The target is the LtfC/p132/Gp6 beta-sandwich domain-containing protein from Ronaldovirus.

Target sequence: MADVFGYTPQKATLILSPGADFIHTITPTSGTFPTGMTAAIKLYARGSDTVLATWTGTVTSGQITWTIQSNTATTGVDAMYAAGAAKFRLYITFDTDSGGTTLDQDFLWYYGTVQWRK

Starting binder: SELAEVLAVIETGDAARGYDAITRFYRRLRRRATSSAERREARRLLRRLFQLLLEQMKFSTTATAEAAERQ

Modelled complex:
């Protein structure tokens, strides 16, 4: 029957280690990323919808990069370990109108669990 | 059709080109829209096209790229 678009988000595992930085890069293999695209990882405790931290990626035409230090207070890797981060969602936004039309920052790209490796 | 052309660009997996095609198409729909209902439909279509763009983008990551990271 008709095409199905409802499974766009990809299930994945976010692997983190207390005491280590989170450094992650997404690189296009066809073309480039559009100007104005944003990327953000949101972290949650098990059974909670309250965002523990938002990890904003640096987006260029050639990559998205996260560099999250282990020891950044309240939002770093160690803080997320202490807060019990167990789930993540990776959200993408696209700039569609310089004049004020907003798209929902809820284009969900990846979601899943946090796996802590000590 | 205009939509079919946009879909063909999205299917290439080139996010920047897909974005450009989607936004040009959306601007044409907005210019033609004469009612709030038509503007809502244009926004709904825009969202669907961006969702499809995310689905079709070609990229490598650390997790999905253990083979592609080695690339």
């Amino acid at each position: 029957m008709a095409d199905v678009f409802g499974y766009t988000p990809q299930k994945a595992t976010l692997i983190l280690s207390p005491g280590a930085d989170f450094i992650h890069t997404i690189t296009p293999t066809s073309g480039t990323f559009p100007t104005g695209m944003t990327a953000a990882i949101k972290l949650y405790a098990r059974g909670s919808d309250t965002v523990l931290a938002t990890w904003t990626g640096t987006v260029t035409s050639g990559q998205i990069t996260w560099t999250i230090q282990s020891n950044t207070a309240t939002t770093g890797v160690d803080a997320m370990y202490a807060a019990g981060a167990a789930k993540f969602r990776l959200y993408i936004t696209f700039d569609t109108d310089s004049g004020g039309t907003t798209l929902d920052q809820d284009f969900l790209w990846y979601y899943g669990t946090v796996q802590w490796r000590k | 059709s205009e939509l079919a052309e946009v879909l063909a660009v999205i299917e290439t997996g080139d996010a920047a080109r897909g974005y450009d095609a989607i936004t040009r198409f959306y601007r044409r729909l907005r210019r033609r829209a004469t009612s709030s209902a038509e503007r809502r439909e244009a926004r709904r279509l825009l969202r669907r096209l961006f969702q499809l763009l995310l689905e079709q983008m070609k990229f490598s990551t650390t997790a999905t790229a253990e083979a592609a990271e080695r690339q």

The structures and changes in binding described here were all computed, not measured.

What happened to predicted binding with M57F was that it went down. Met57, in the tail after the binder's third helix, had rested on the target's Phe33 and Trp109. Phenylalanine kept both and also reached Pro28, but the binder shifted: its Lys58 left target Ser30, and its Phe59 lost a backbone hydrogen bond to target Thr29. A rigid ring probably fitted here less easily than flexible methionine. The starting binder remained the working design.

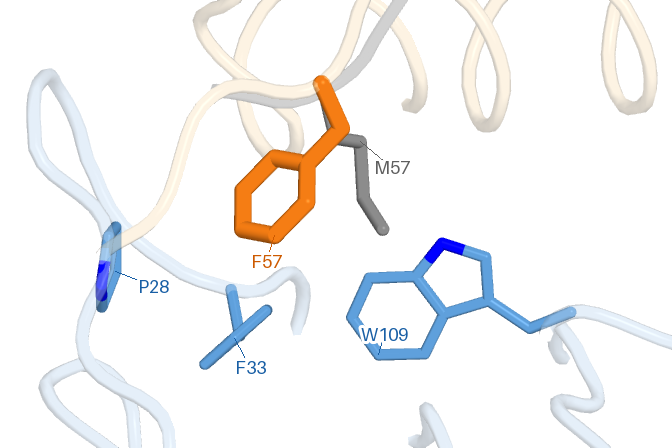
M57F beside target Pro28, Phe33 and Trp109, with the old side chain gray, the new one orange and the target's residues blue. Here and below, any dashes link polar atoms that lie close in one sampled model; only those that persist from model to model count as bonds in the text.

Predicted binding after R47Y+F50M+T61W: reduced, so this mutant was set aside. On the third helix, Tyr47 lay against the target's Gln105 and Phe107, improving on arginine's faint contact. In the tail, Trp61 reached target His24, Ile26 and Leu90 and hydrogen-bonded to Tyr110. Met50, however, held only target Phe94 and Phe107, whereas phenylalanine had also covered Thr96 and Leu103. That loss or the accompanying change of pose may have outweighed the gains, though no one swap could be blamed.

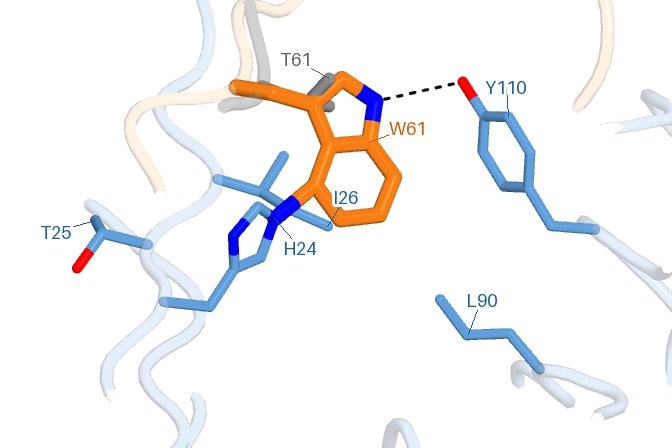
T61W with target His24, Thr25, Ile26, Leu90 and Tyr110.

In silico, A15Y+Y19H+Y26S lowered affinity drastically, and the working design was kept. The mutant could not be placed on the target with confidence, leaving only the old contacts to reason from. Around the binder's second helix, Ala15 had sat at the edge of the target's Ser30 to Pro34 loop, Tyr19 had lain on target Pro34, Phe94 and Asp95, and Tyr26 had grazed target Thr101. Crowding by a tyrosine in alanine's place was one possible cause.

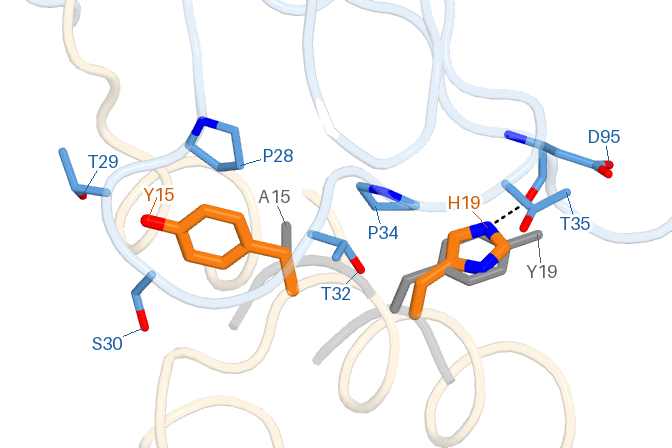
Y19H and A15Y near target Ser30, Thr32, Pro34 and Asp95.

With R47N+S60D+T61K in place, the binder was predicted to underperform the working design. Asn47 made a hydrogen bond to the target's Gln105, but the tail loosened. Ser60 had paired backbone to backbone with target Thr27, a bond that Asp60 lacked, and Lys61 found no lasting partner. The binder moved, gaining a bond from its Gly13 to target Ser30 while its Lys58 left that residue. The broken backbone pairing was a plausible culprit, although it was not tested alone.

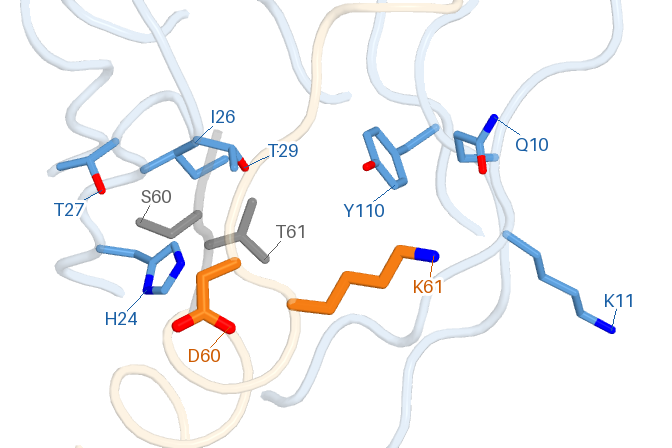
S60D and T61K near target His24, Ile26, Thr27 and Thr29.

With L52V, the modelled binder appeared to bind about as tightly as before. Leu52, on the third helix, had leaned on the target's Phe5, which the shorter valine only brushed in a shifted pose. That hydrophobic contact seemed to be worth little, and leucine stayed.

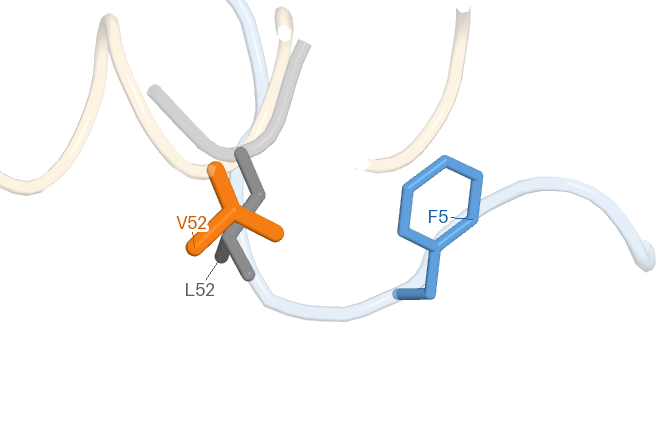
L52V next to target Phe5.

When E55R+K58R+T61S was made, the binder was expected to bind about equally well, so nothing was carried forward. Position 55, at the end of the third helix, had only faint contacts with either charge. Arg58 preserved lysine's backbone pairing with the target's Thr29, an interaction that needs no particular side chain, and little Ser61 settled on target Ile26. Binder Leu54 gained a backbone bond to target Trp109, while binder Phe59 lost its bond to target Thr29. These exchanges may simply have balanced.

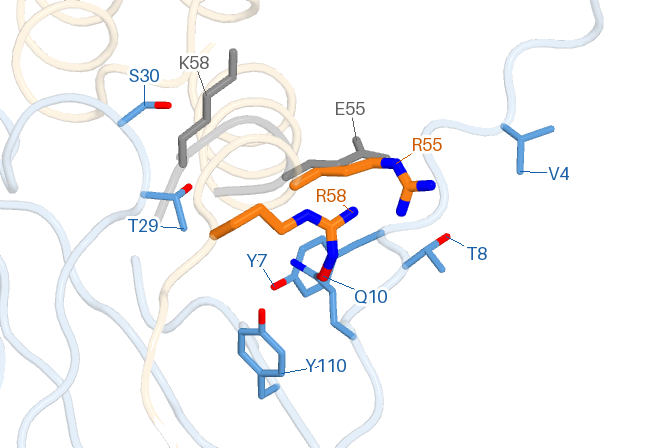
K58R and E55R among target Tyr7, Thr8, Gln10, Thr29 and Ser30.

What happened to computed binding with L54V was that it went up, making this mutant the working design. Leu54, on the third helix, had sat among the target's Ile92, Phe94, Phe107 and Trp109. Valine kept all four and added Tyr7. As the pose adjusted, binder Met57 reached target Met37 and made a backbone hydrogen bond to Trp109. Binder Lys58 moved from target Ser30 to Thr29, and binder Phe59 lost its bond to Thr29. The shorter side chain probably let the helix seat better against this largely aromatic patch while remaining hydrophobic.

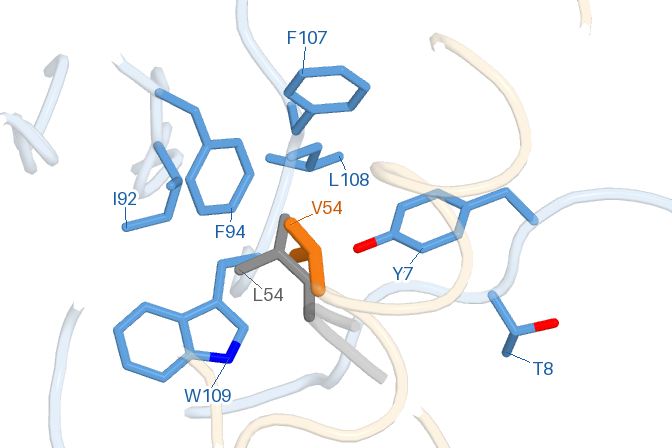
L54V surrounded by target Tyr7, Ile92, Phe94, Phe107 and Trp109.

Predicted binding after Y19H+T62E+A65G: improved, and all three swaps entered the working design. His19 retained tyrosine's contacts with the target's Pro34 and Phe94 and its hydrogen bond to the Asp95 backbone, though it no longer lay against Asp95. Binder Thr23 and Leu46 came onto target Thr96, perhaps helped by the smaller ring, while binder Ala15 left target Phe33 and binder Lys58 eased off target Thr29. In the tail, Glu62 had no persistent contact and Gly65 only grazed target His24.

The credit could not be divided among the three. Still, Y19H had also been in the mutant that could not be placed, so that result probably owed more to A15Y or Y26S.

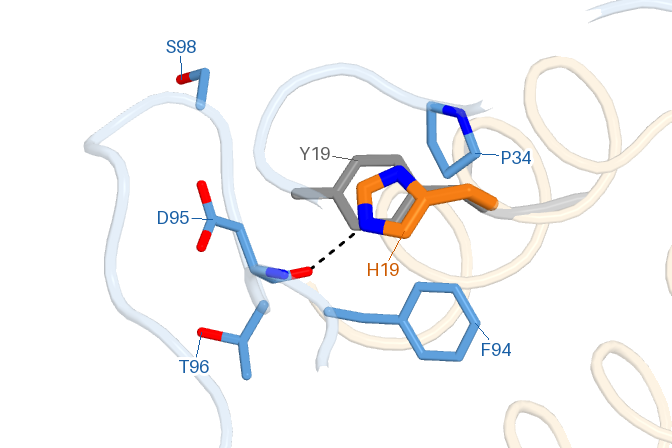
Y19H with target Pro34, Phe94, Asp95 and Thr96.

In silico, T61I lowered affinity, and threonine was retained. Thr61 had no regular partner in the working design, whereas isoleucine pressed against the target's His24. The binder shifted and picked up some packing elsewhere, but its Gly13 and Asp14 lost hydrogen bonds to target Ser30 and Thr32, and its Arg47 left target Leu103. A new contact in the tail seemed to have come at the expense of better ones farther away.

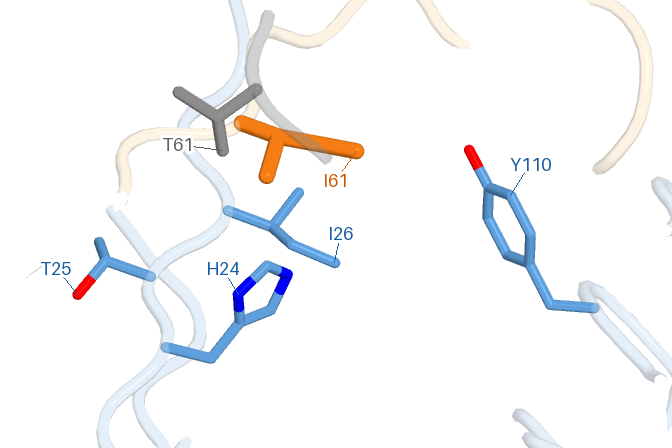
T61I beside target His24, Thr25, Ile26 and Tyr110.

With E66D in place, the binder roughly matched the working design in predicted binding and did not replace it. Neither acid stayed in touch with the target from this far along the tail, so shortening the side chain presumably had little to disturb.

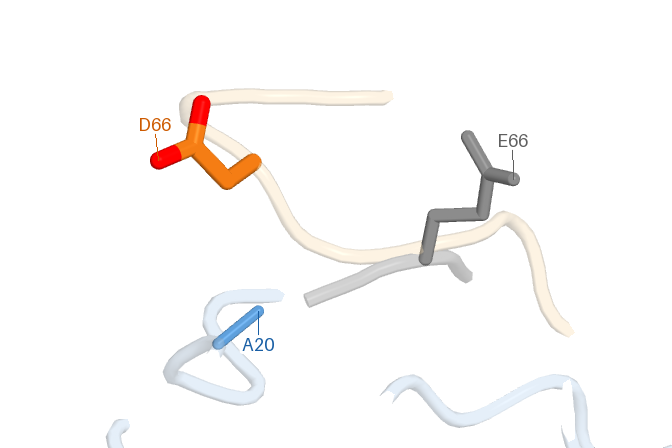
E66D near target Ala20, with the old binder laid onto the new pose.

With M57H, the modelled binder appeared to bind far less tightly, and the swap was dropped. Met57 had been nestled against the target's Phe33, Met37 and Trp109, with backbone bonds to Gln10 and Trp109. Histidine contacted Gln10 and made a backbone bond to Thr29, but abandoned all three hydrophobic partners. The pose changed too, breaking bonds from binder Asp14 to target Thr32 and from binder Arg47 to target Gln105. Together with M57F, this suggested a site suited to a flexible, nonpolar chain, where a polar ring was especially costly.

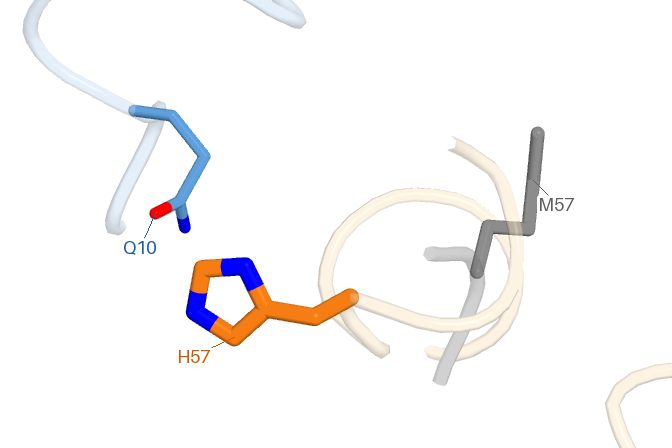
M57H and target Gln10, with the old binder laid onto the new pose.

When E55D was made, the binder was expected to bind about equally well. In the working design, Glu55 lay on the target's Tyr7 and hydrogen-bonded to the Thr8 backbone. The shorter aspartate lost both, while binder Lys58 came onto target Thr29 and binder Gln71 onto target Trp66. Either these gains compensated or the glutamate contacts mattered little. Glu55 stayed.

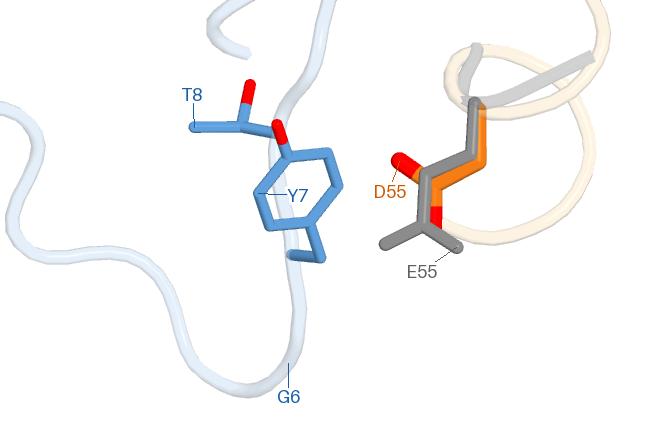
E55D alongside target Gly6, Tyr7 and Thr8.

What happened to predicted binding with Y26W+R47E+K58M was that it went down, leaving the working design as it was. Trp26, like tyrosine, only skimmed the target. Met58 kept the backbone bonds to target Thr29, trading side-chain contact with Gln10 for Thr29. The clearest loss was at binder Arg47, which by then formed a salt bridge with target Asp104, hydrogen-bonded to Gln105 and rested on Leu103. Glutamate gave up all of that and put a negative charge near the aspartate. This was the likeliest cause, although the swap was not isolated.

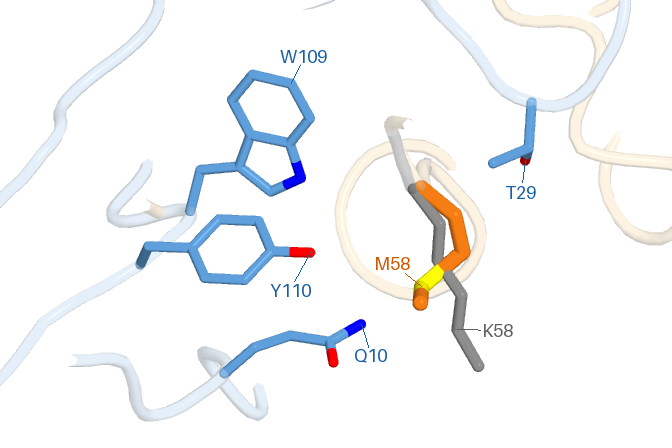
K58M with target Gln10, Thr29, Trp109 and Tyr110.

Predicted binding after L53W+G65S+E69D: sharply reduced, so none of these was kept. Leu53, on the third helix, had touched the target's Phe94, and tryptophan extended to Pro34 as well. In the tail, Ser65 hydrogen-bonded to target His24, and position 69 remained free. But the binder was displaced, with its Gly13, Asp14 and Thr23 losing their holds on target Ser30, Thr32 and Thr96, respectively. The large indole may have acted as a wedge, though the tail swaps could not be ruled out.

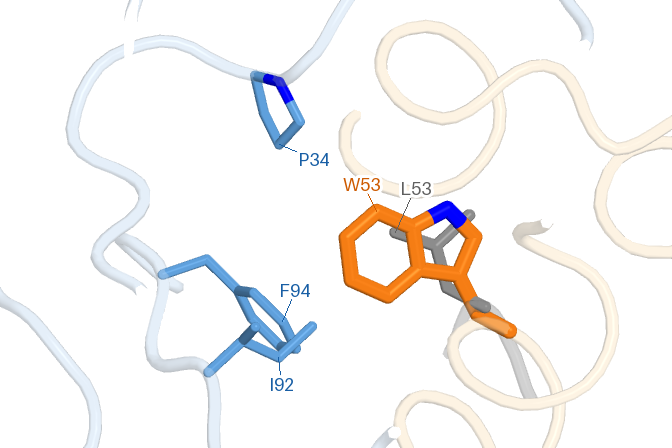
L53W against target Pro34, Ile92 and Phe94.

In silico, R70K left affinity essentially unaltered and was not adopted. Arg70, near the tip of the binder's tail, had only brushed the target's Ile23. Lysine kept the positive charge and lost that faint contact, apparently at no real cost.

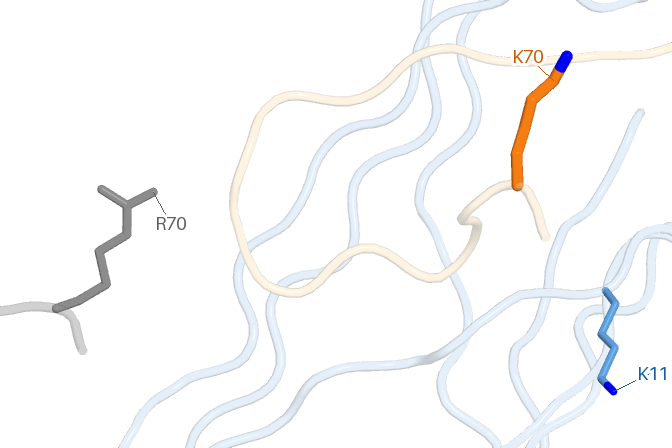
R70K near target Lys11, with the old binder laid onto the new pose.

With F59M in place, the binder was predicted to roughly match the working design, which kept its phenylalanine. Methionine covered the same target strand residues, Ile26, Trp109 and Tyr110, and added a backbone bond to Tyr110. Binder Val54 and Met57 reached target Ile92, although Met57 let go of target Met37. This site seemed to need hydrophobic bulk more than an aromatic ring.

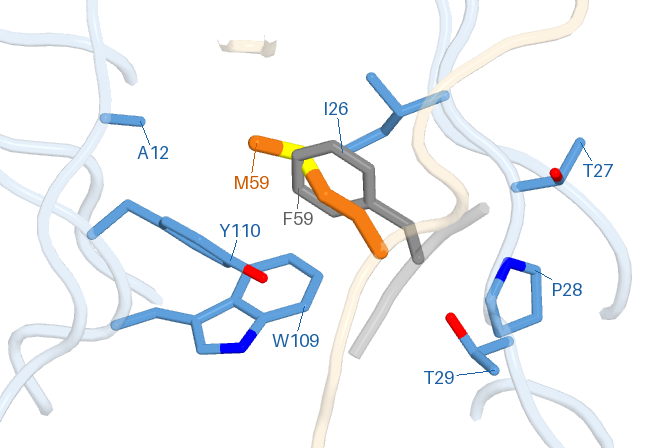
F59M among target Ile26, Trp109 and Tyr110.

With R70E, the modelled binder appeared to bind just about as tightly, and arginine stayed. Glutamate lost the passing contact with the target's Ile23 and found no other. That even a charge reversal made so little difference suggested that position 70 lay outside the effective interface.

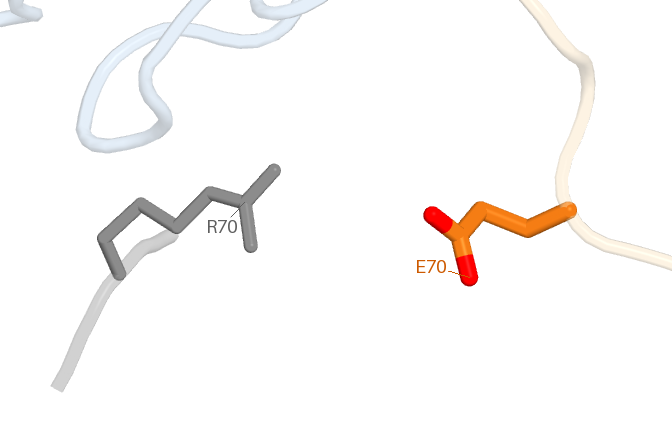
R70E, with the old binder laid onto the new pose and no target residue close enough to be drawn.

The best design overall was the starting binder plus L54V and Y19H+T62E+A65G. It had a confidently modelled interface and was predicted to bind better than the start.

Final binder: SELAEVLAVIETGDAARGHDAITRFYRRLRRRATSSAERREARRLLRRLFQLLVEQMKFSTEATGEAAERQ

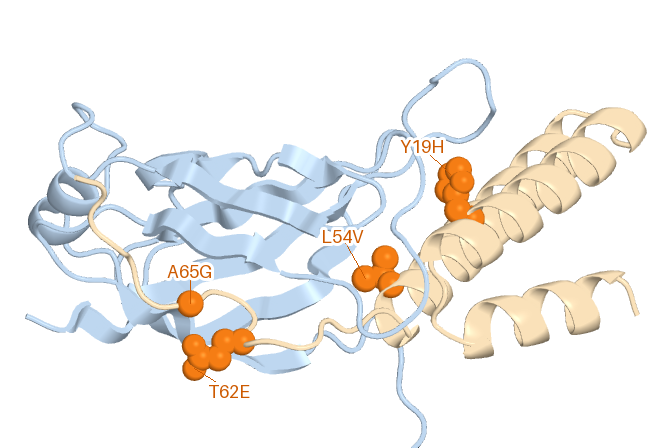
The whole final complex, with the target pale blue, the binder pale orange and the side chains that differ from the start as orange spheres.

For this target, the predictions favored a closely fitted hydrophobic core over the target's Phe33, Phe94, Phe107 and Trp109. On the binder, that meant valine over leucine at 54, flexible methionine at 57, and either phenylalanine or methionine at 59. Phe50 and Leu53 also looked worth keeping, although their replacements were tried only alongside other swaps.

Around that core, the favored design had binder Arg47 facing target Asp104 and Gln105, and binder His19 bonding to the backbone of target Asp95. Hydrogen bonds involving backbone secured binder residues 12, 13, 14 and 16 to target Ser30 and Thr32, and binder Lys58 and Ser60 to target Thr29 and Thr27. Binder positions 52, 55, 66 and 70 tolerated the swaps tried without any clear predicted gain.

The predictions argued against rings at binder position 57, especially histidine, and against anything larger than threonine at 61. Less directly, they cautioned against bulk at 15 or 53 and acids at 47 or 60. A side chain's extra contacts were a poor guide whenever making them cost the binder its existing hydrogen bonds.